Student: The target is UPF0102 protein J4N31_05215, from a Chloroflexota bacterium.

Target sequence: MPSARSTLGTRGEALAAAHLEGLGMRIAARNYRSRYGEVDLVAHDGDTLVFVEVKTRRTSSYGTPEESVTPRKLDRLAKTAALYLQEHGLEQRPWRVDLLAIKLGKDGPSINHVRSIVERDPA

Starting minibinder: MISKEHLKKLGIKDSEDLLKIIDEALEELNKNYPIGEVLRIEIKGLEIAVKREEDGNVYVFIKKDENAMLAAISKDGEVEGFETQIQRPKDLNR

Predicted starting complex, target first:
């Protein structure tokens, strides 16, 4: 059987891109991969680089935990973002990581955009 | 297409003029914009963005204040509306 994950992920990324563009952002890259991990979308929000993790699901009964990104995933996202910035000469630009949690299906389809999931006060 | 019910979720009570604006935007998009390019409209506190995408869908984004929706309109005219919320993590520090 073909995997439903590839179809679900493709749908989620299209919705995420449309949402970000609706907010005025410009998509710079999709599915950027590094040795540390992957970033689903990279976008410009004016002068700010935004690295976006997209989580897509179909069920509503267990929604809240699936919207979280683990500390390990956050670390991998941050390292991948730093590599992207280095490769493109953008180290001096402000940047952040955002989460787009997308719920598909008849049970209240929604997009929850959580800004700056990496921008917490680590110091 | 996009229904009055979708617009009521954004707090838009008098939606007839907005639906006409969206229909005109979709016509202009189809006529004058390449696939993937965004047509944007700002009117009376509403931000509207429309785009045709390679997947065959038309995407319509509507924002009023802090509330937004994204609608995906298929080739067959089916509309899937997504209630959208934009927030920062409150007390999340992990």
């Amino acid at each position: 059987m073909p995997s439903a994950r590839s179809t679900l992920g493709t749908r989620g990324e299209a919705l995420a891109a449309a949402h970000l563009e609706g907010l005025g952002m410009r998509i710079a890259a999709r599915n950027y991969r590094s040795r540390y991990g992957e970033v689903d979308l990279v976008a410009h929000d004016g002068d700010t680089l935004v690295f976006v993790e997209v989580k897509t699901r179909r069920t509503s009964s267990y929604g809240t935990p699936e919207e979280s990104v683990t500390p390990r995933k956050l670390d991998r996202l941050a390292k991948t973002a730093a590599l992207y910035l280095q490769e493109h000469g953008l180290e001096q630009r402000p940047w952040r990581v955002d989460l787009l949690a997308i719920k598909l299906g008849k049970d209240g389809p929604s997009i929850n955009h959580v800004r700056s999931i990496v921008e917490r006060d680590p110091a | 297409m996009i229904s009055k019910e979708h617009l009521k979720k954004l707090g838009i009570k008098d939606s007839e003029d907005l639906l006409k604006i969206i229909d005109e935007a979709l016509e202009e998009l189809n006529k004058n914009y390449p696939i993937g390019e965004v047509l944007r409209i700002e009117i009376k506190g509403l931000e509207i963005a429309v785009k045709r995408e390679e997947d065959g869908n038309v995407y319509v984004f509507i924002k009023k204040d802090e509330n937004a929706m994204l609608a995906a309109i298929s080739k067959d005219g089916e509309v899937e509306g997504f209630e959208t919320q934009i927030q920062r993590p409150k007390d999340l520090n992990r």

Tutor: All structures and binding effects here are computed estimates, untested by experiment.

Student: Is swapping the binder's Arg94 to Tyr an upgrade?

Tutor: No, more of a predicted sidegrade. Neither side chain keeps steady contact with the target from this terminal loop, so the starting sequence remains the working design.

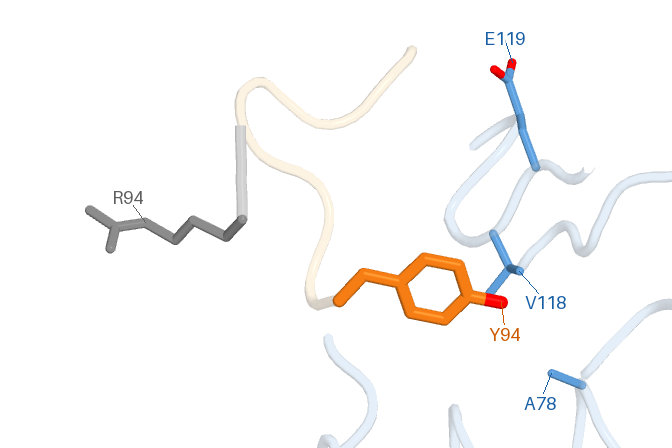
Arg94 to Tyr near target Ala78, Val118 and Glu119, with the old binder overlaid on the new pose (old side chain gray, new orange, target residues blue). Each close-up shows one of several predicted models, with close polar atoms joined by dashes; the text goes by what most predictions agree on, which may be fewer bonds.

Student: What does Phe61 to Ile do to binding?

Tutor: It weakens predicted binding greatly. From the binder's third strand, Phe61 lies against the target's helical His19, Gly22 and Leu23. With Ile, no reliable complex emerges. A broad ring probably covers the flat patch at the glycine better than a branched side chain.

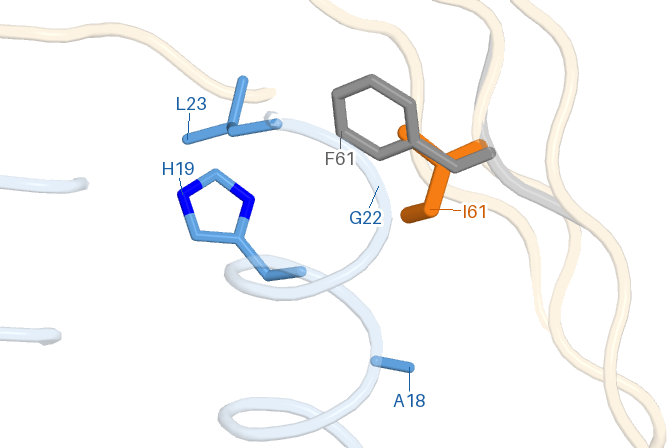
Phe61 to Ile, with target Ala18, His19, Gly22 and Leu23.

Student: With Phe61 to Gly plus Glu83 to Leu, is binding tightened or loosened?

Tutor: Much loosened, by the look of the model. Gly61 only grazes target Gly22. On the fifth strand, Leu83 keeps the backbone hydrogen bonding to target Ile111 but loses that to Pro109. Losing the ring is a plausible cause, though the swaps are not separated.

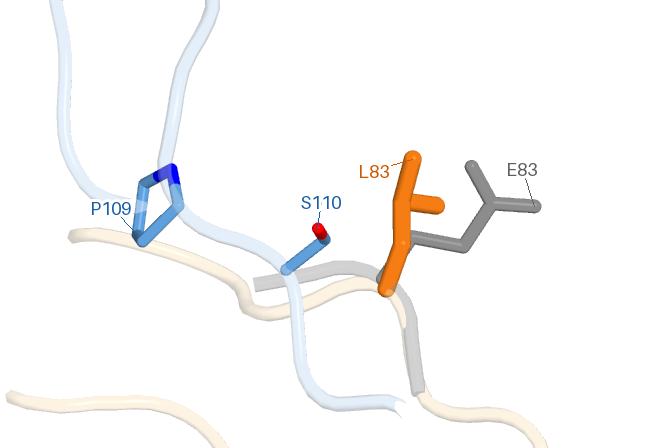
Glu83 to Leu, with target Pro109 and Ser110.

Student: Would Val38 to Tyr with Phe82 to Gln strengthen the binder's grip?

Tutor: No, the predicted grip is far weaker. Val38, in a loop, touches target Glu21; Tyr adds contact with Gly22 and a hydrogen bond to Ala18's backbone. But fifth-strand Phe82 nestles among target Leu15, Leu104, Pro109, Ser110 and Ile111, and Gln retains only Pro109. Vacating that largely hydrophobic site may outweigh the gains.

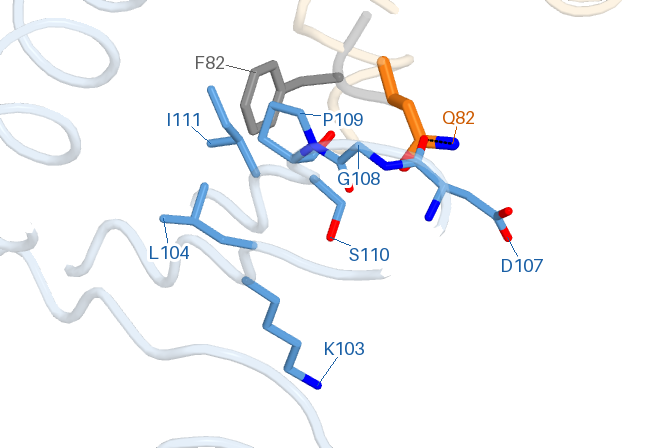
Phe82 to Gln, with target Leu104, Pro109, Ser110 and Ile111.

Student: Is Arg40 to Pro with Gln87 to Asn an upgrade?

Tutor: No, a predicted downgrade. Asn87 preserves the hydrogen bonds to target Asn112, His113 and Arg115, while Pro40 loses arginine's bonds to the backbone of target Glu21 and Gly22. Proline also suits strands poorly, so suspicion falls on position 40, without proof.

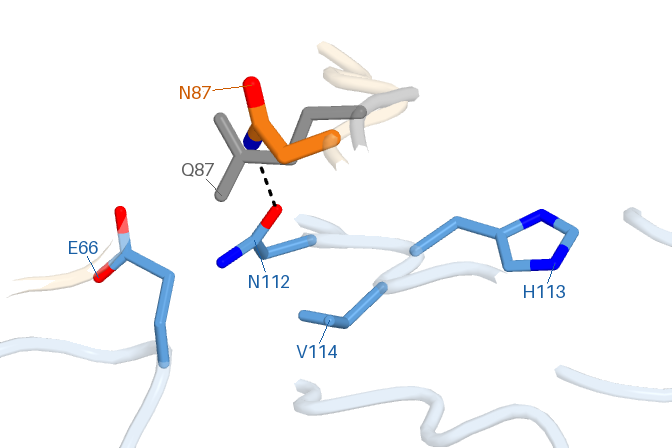
Gln87 to Asn, with target Asn112, His113 and Val114.

Student: What does Lys90 to Asp do to binding?

Tutor: Nothing notable; predicted binding holds steady. Neither residue engages the target from this spot in the binder's third helix, so the reversed charge apparently goes unfelt.

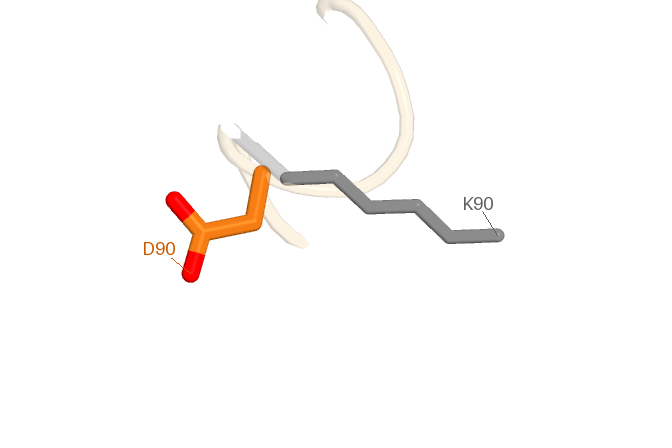
Lys90 to Asp, with no target residue close enough to draw.

Student: With Lys90 to Tyr, is binding tightened or loosened?

Tutor: Seemingly neither, in the model. The aromatic ring finds no lasting partner either, and the working design keeps Lys.

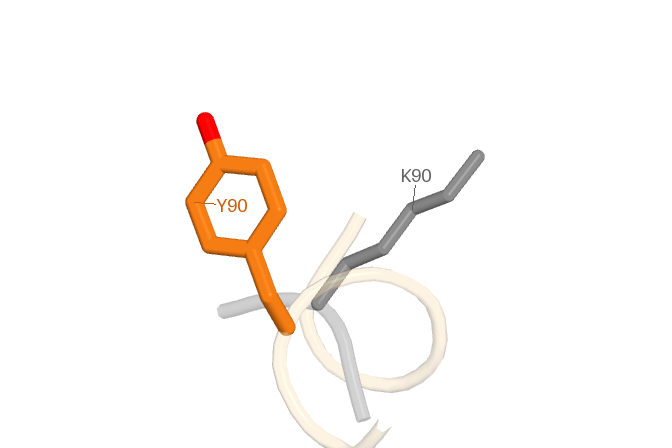
Lys90 to Tyr, with no target residue near enough to show.

Student: Would Phe82 to Trp strengthen the grip?

Tutor: No, it is predicted to weaken it. Trp keeps the same target neighbors and adds a hydrogen bond to the backbone of target Lys103, so the contacts don't explain the loss. Perhaps the larger ring fits less comfortably.

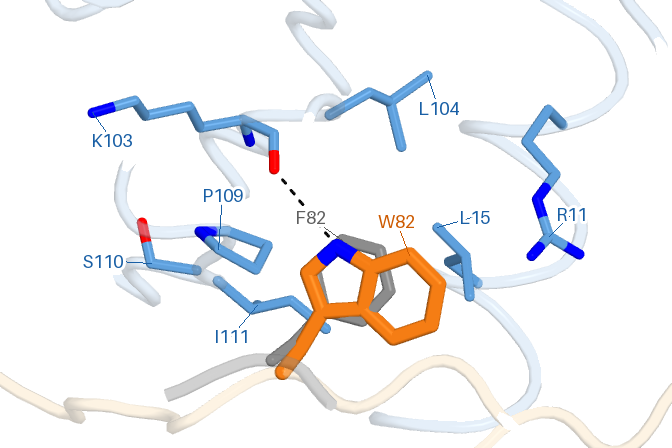
Phe82 to Trp, with target Leu15, Lys103, Leu104, Pro109 and Ile111.

Student: Is Tyr59 to Gln with Arg88 to Trp an upgrade?

Tutor: No, a large predicted downgrade, with no dependable docking. In the working design, third-strand Tyr59 rests against target Leu15 and Ala18, while loop residue Arg88 just brushes Val114, Arg115 and Glu119. Gln may cover that nonpolar helix surface poorly, but Trp could also contribute.

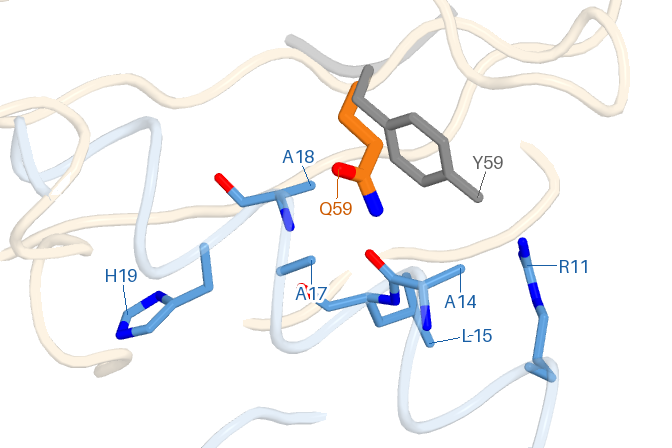
Tyr59 to Gln, overlaid on the earlier pose, with target Ala14, Leu15 and Ala18.

Student: What does Thr84 to Val do to binding?

Tutor: It strengthens predicted binding, and this candidate becomes the working design. Fifth-strand Thr84 sits against target His19 and Ile111, and Val touches them more lightly, so added contact isn't the explanation. Replacing a hydroxyl with a methyl may suit the nonpolar surroundings or steady the strand.

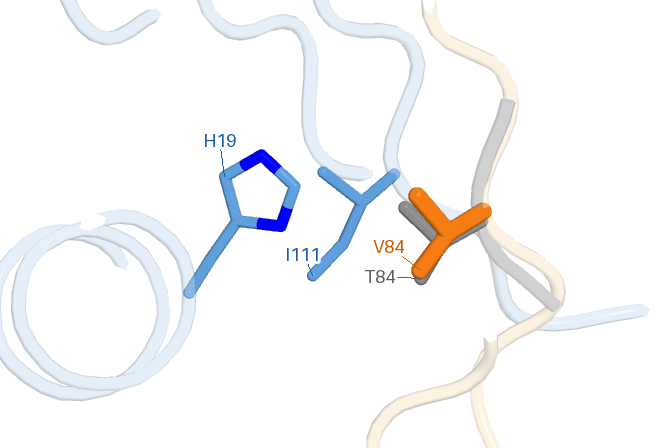
Thr84 to Val, with target His19 and Ile111.

Student: With Leu70 to Tyr, is binding tightened or loosened?

Tutor: Loosened considerably, going by the prediction, which yields no trustworthy binding arrangement. Leu70, on the fourth strand, meets target Leu15, Ala18 and Ile111. Tyrosine is probably too bulky or too polar for that space.

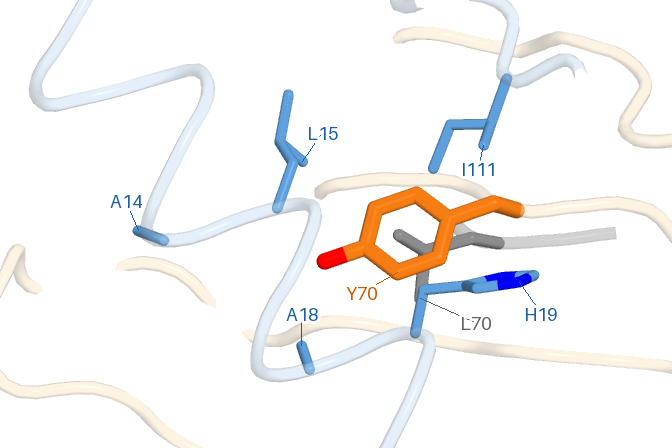
Leu70 to Tyr, with target Leu15, Ala18 and Ile111.

Student: Would Gln87 to Ile strengthen the grip?

Tutor: No, predicted binding stays roughly where it was, and Gln stays too. Both residues touch target Val114 and form backbone hydrogen bonds with His113 and Arg115. That strand pairing seems to matter more than the side chain.

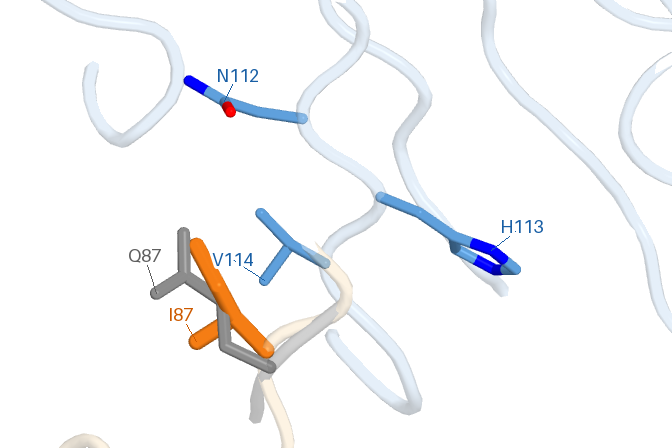
Gln87 to Ile, with target Asn112, His113 and Val114.

Student: Is Lys44 to Asp with Gly81 to Asn an upgrade?

Tutor: Yes, a predicted upgrade, and both join Val84 in the working design. Loop position 44 has no steady target contact, and fifth-strand position 81 only skims target Pro109, before and after. Elsewhere, binder Glu53 gains a salt bridge with target Arg30, while Leu70 loses touch with target Leu15 and Ala18. The benefit may be indirect, and neither swap can be credited alone.

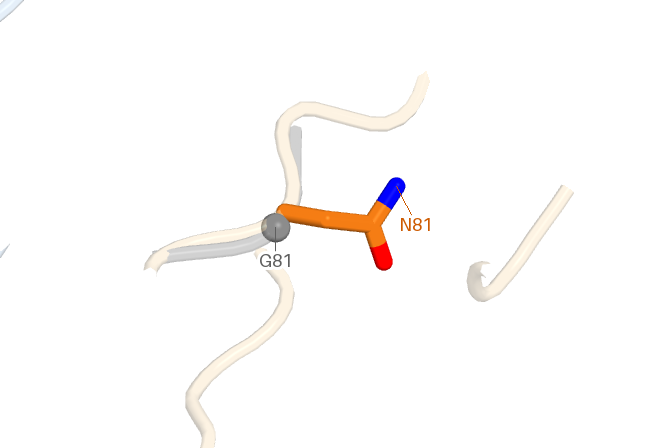
Gly81 to Asn, with no target residue within drawing range.

Student: What does His6 to Lys do to binding?

Tutor: Nothing notable is predicted. Both side chains, on the binder's first helix, stay out of regular contact with the target. His remains.

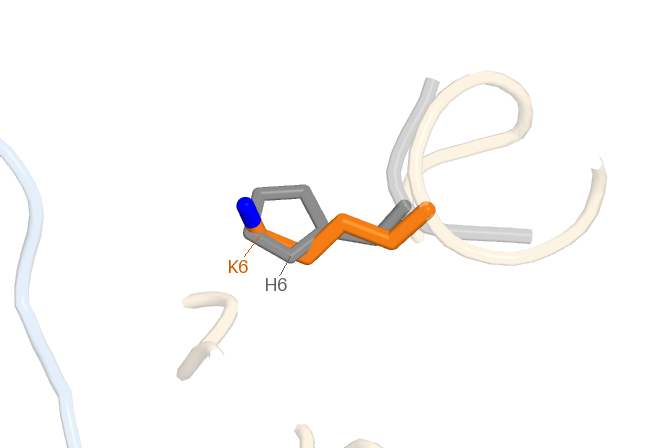
His6 to Lys, with no target residue close enough to appear.

Student: With Val38 to Ile plus Pro89 to Arg, is binding tightened or loosened?

Tutor: Seemingly neither, as modeled, so neither is kept. Ile38 meets target Glu21 just as Val does. Pro89, in the third helix, lies against target Val114, Ser116 and Ile117. Arg keeps the Ile117 contact and gains a backbone hydrogen bond to target Arg115, possibly an even trade.

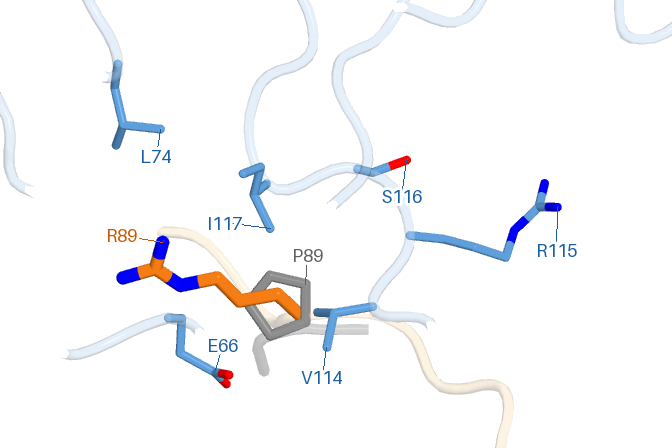
Pro89 to Arg, with target Val114, Arg115, Ser116 and Ile117.

Student: Would Val79 to Thr with Pro89 to Tyr strengthen the grip?

Tutor: No, the predicted grip weakens sharply, leaving no credible placement. Val79 has no steady target contact, though Thr might unsettle the fifth strand. Alternatively, a rigid ring at 89 might crowd target Val114 and Ile117 where flexible Arg can adapt. This candidate cannot tell those apart.

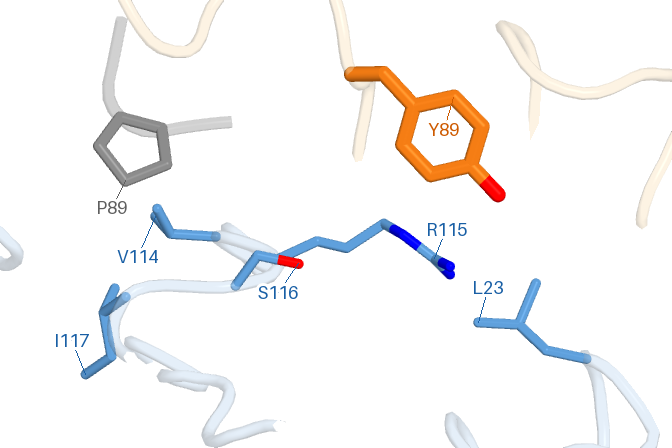
Pro89 to Tyr, overlaid on the earlier pose, with target Val114, Ser116 and Ile117.

Student: Is Tyr59 to Lys an upgrade?

Tutor: No, a large predicted downgrade, with no convincing bound structure. Tyr59 now covers target Ala14, Leu15 and Ala18. Lys offers a charged tip and no flat face, which suggests this patch wants the ring, consistent with the earlier Gln candidate.

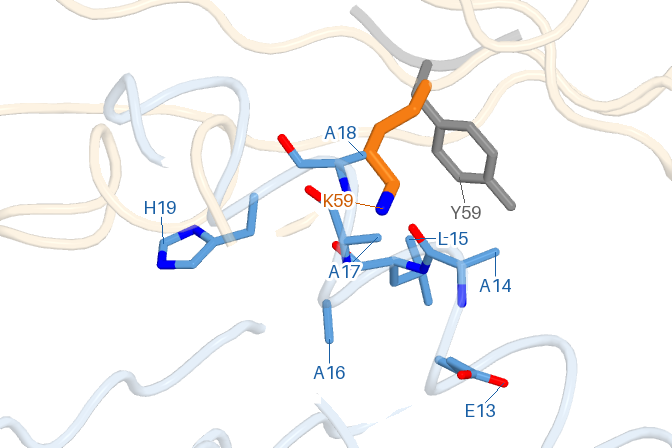
Tyr59 to Lys, overlaid on the earlier pose, with target Ala14, Leu15 and Ala18.

Student: Which design comes out best overall?

Tutor: The one carrying Lys44 to Asp, Gly81 to Asn and Thr84 to Val. It is predicted to bind far better than the start, with a confidently modeled interface.

Final sequence: MISKEHLKKLGIKDSEDLLKIIDEALEELNKNYPIGEVLRIEIDGLEIAVKREEDGNVYVFIKKDENAMLAAISKDGEVENFEVQIQRPKDLNR

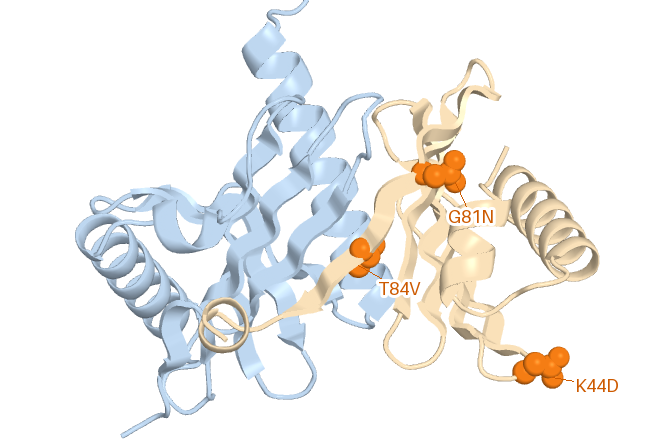
The whole final complex, with the target pale blue, the binder pale orange and side chains changed from the start as orange spheres.

Student: What does this target want from a binder?

Tutor: The predictions favor a sheet that covers the target's helix and pairs with its strand. Binder Tyr59 and Phe61 lay aromatic rings over the helix between target Ala14 and Leu23. Binder Phe82 occupies the hydrophobic site around target Leu15, Leu104 and Ile111, with Leu70 and a small nonpolar Val84 nearby.

The backbone at binder positions 83, 85 and 87 supplies the pairing with target Pro109, Ile111, His113 and Arg115, and 87 appears flexible about its side chain. Around the edge, binder Lys51, Glu53 and Glu80 form salt bridges with target Glu21, Arg30 and Arg11, respectively, and Arg40 reaches the helix backbone. Asp44 and Asn81 are favored as a pair.

The predictions argue against giving up the rings at 59 and 61, or enlarging 70 to Tyr or 82 to Trp. Gln82, Pro40 and Tyr89 are also suspect, though each appears only alongside another swap. The changes tried at 6, 90 and 94 offer no predicted gain.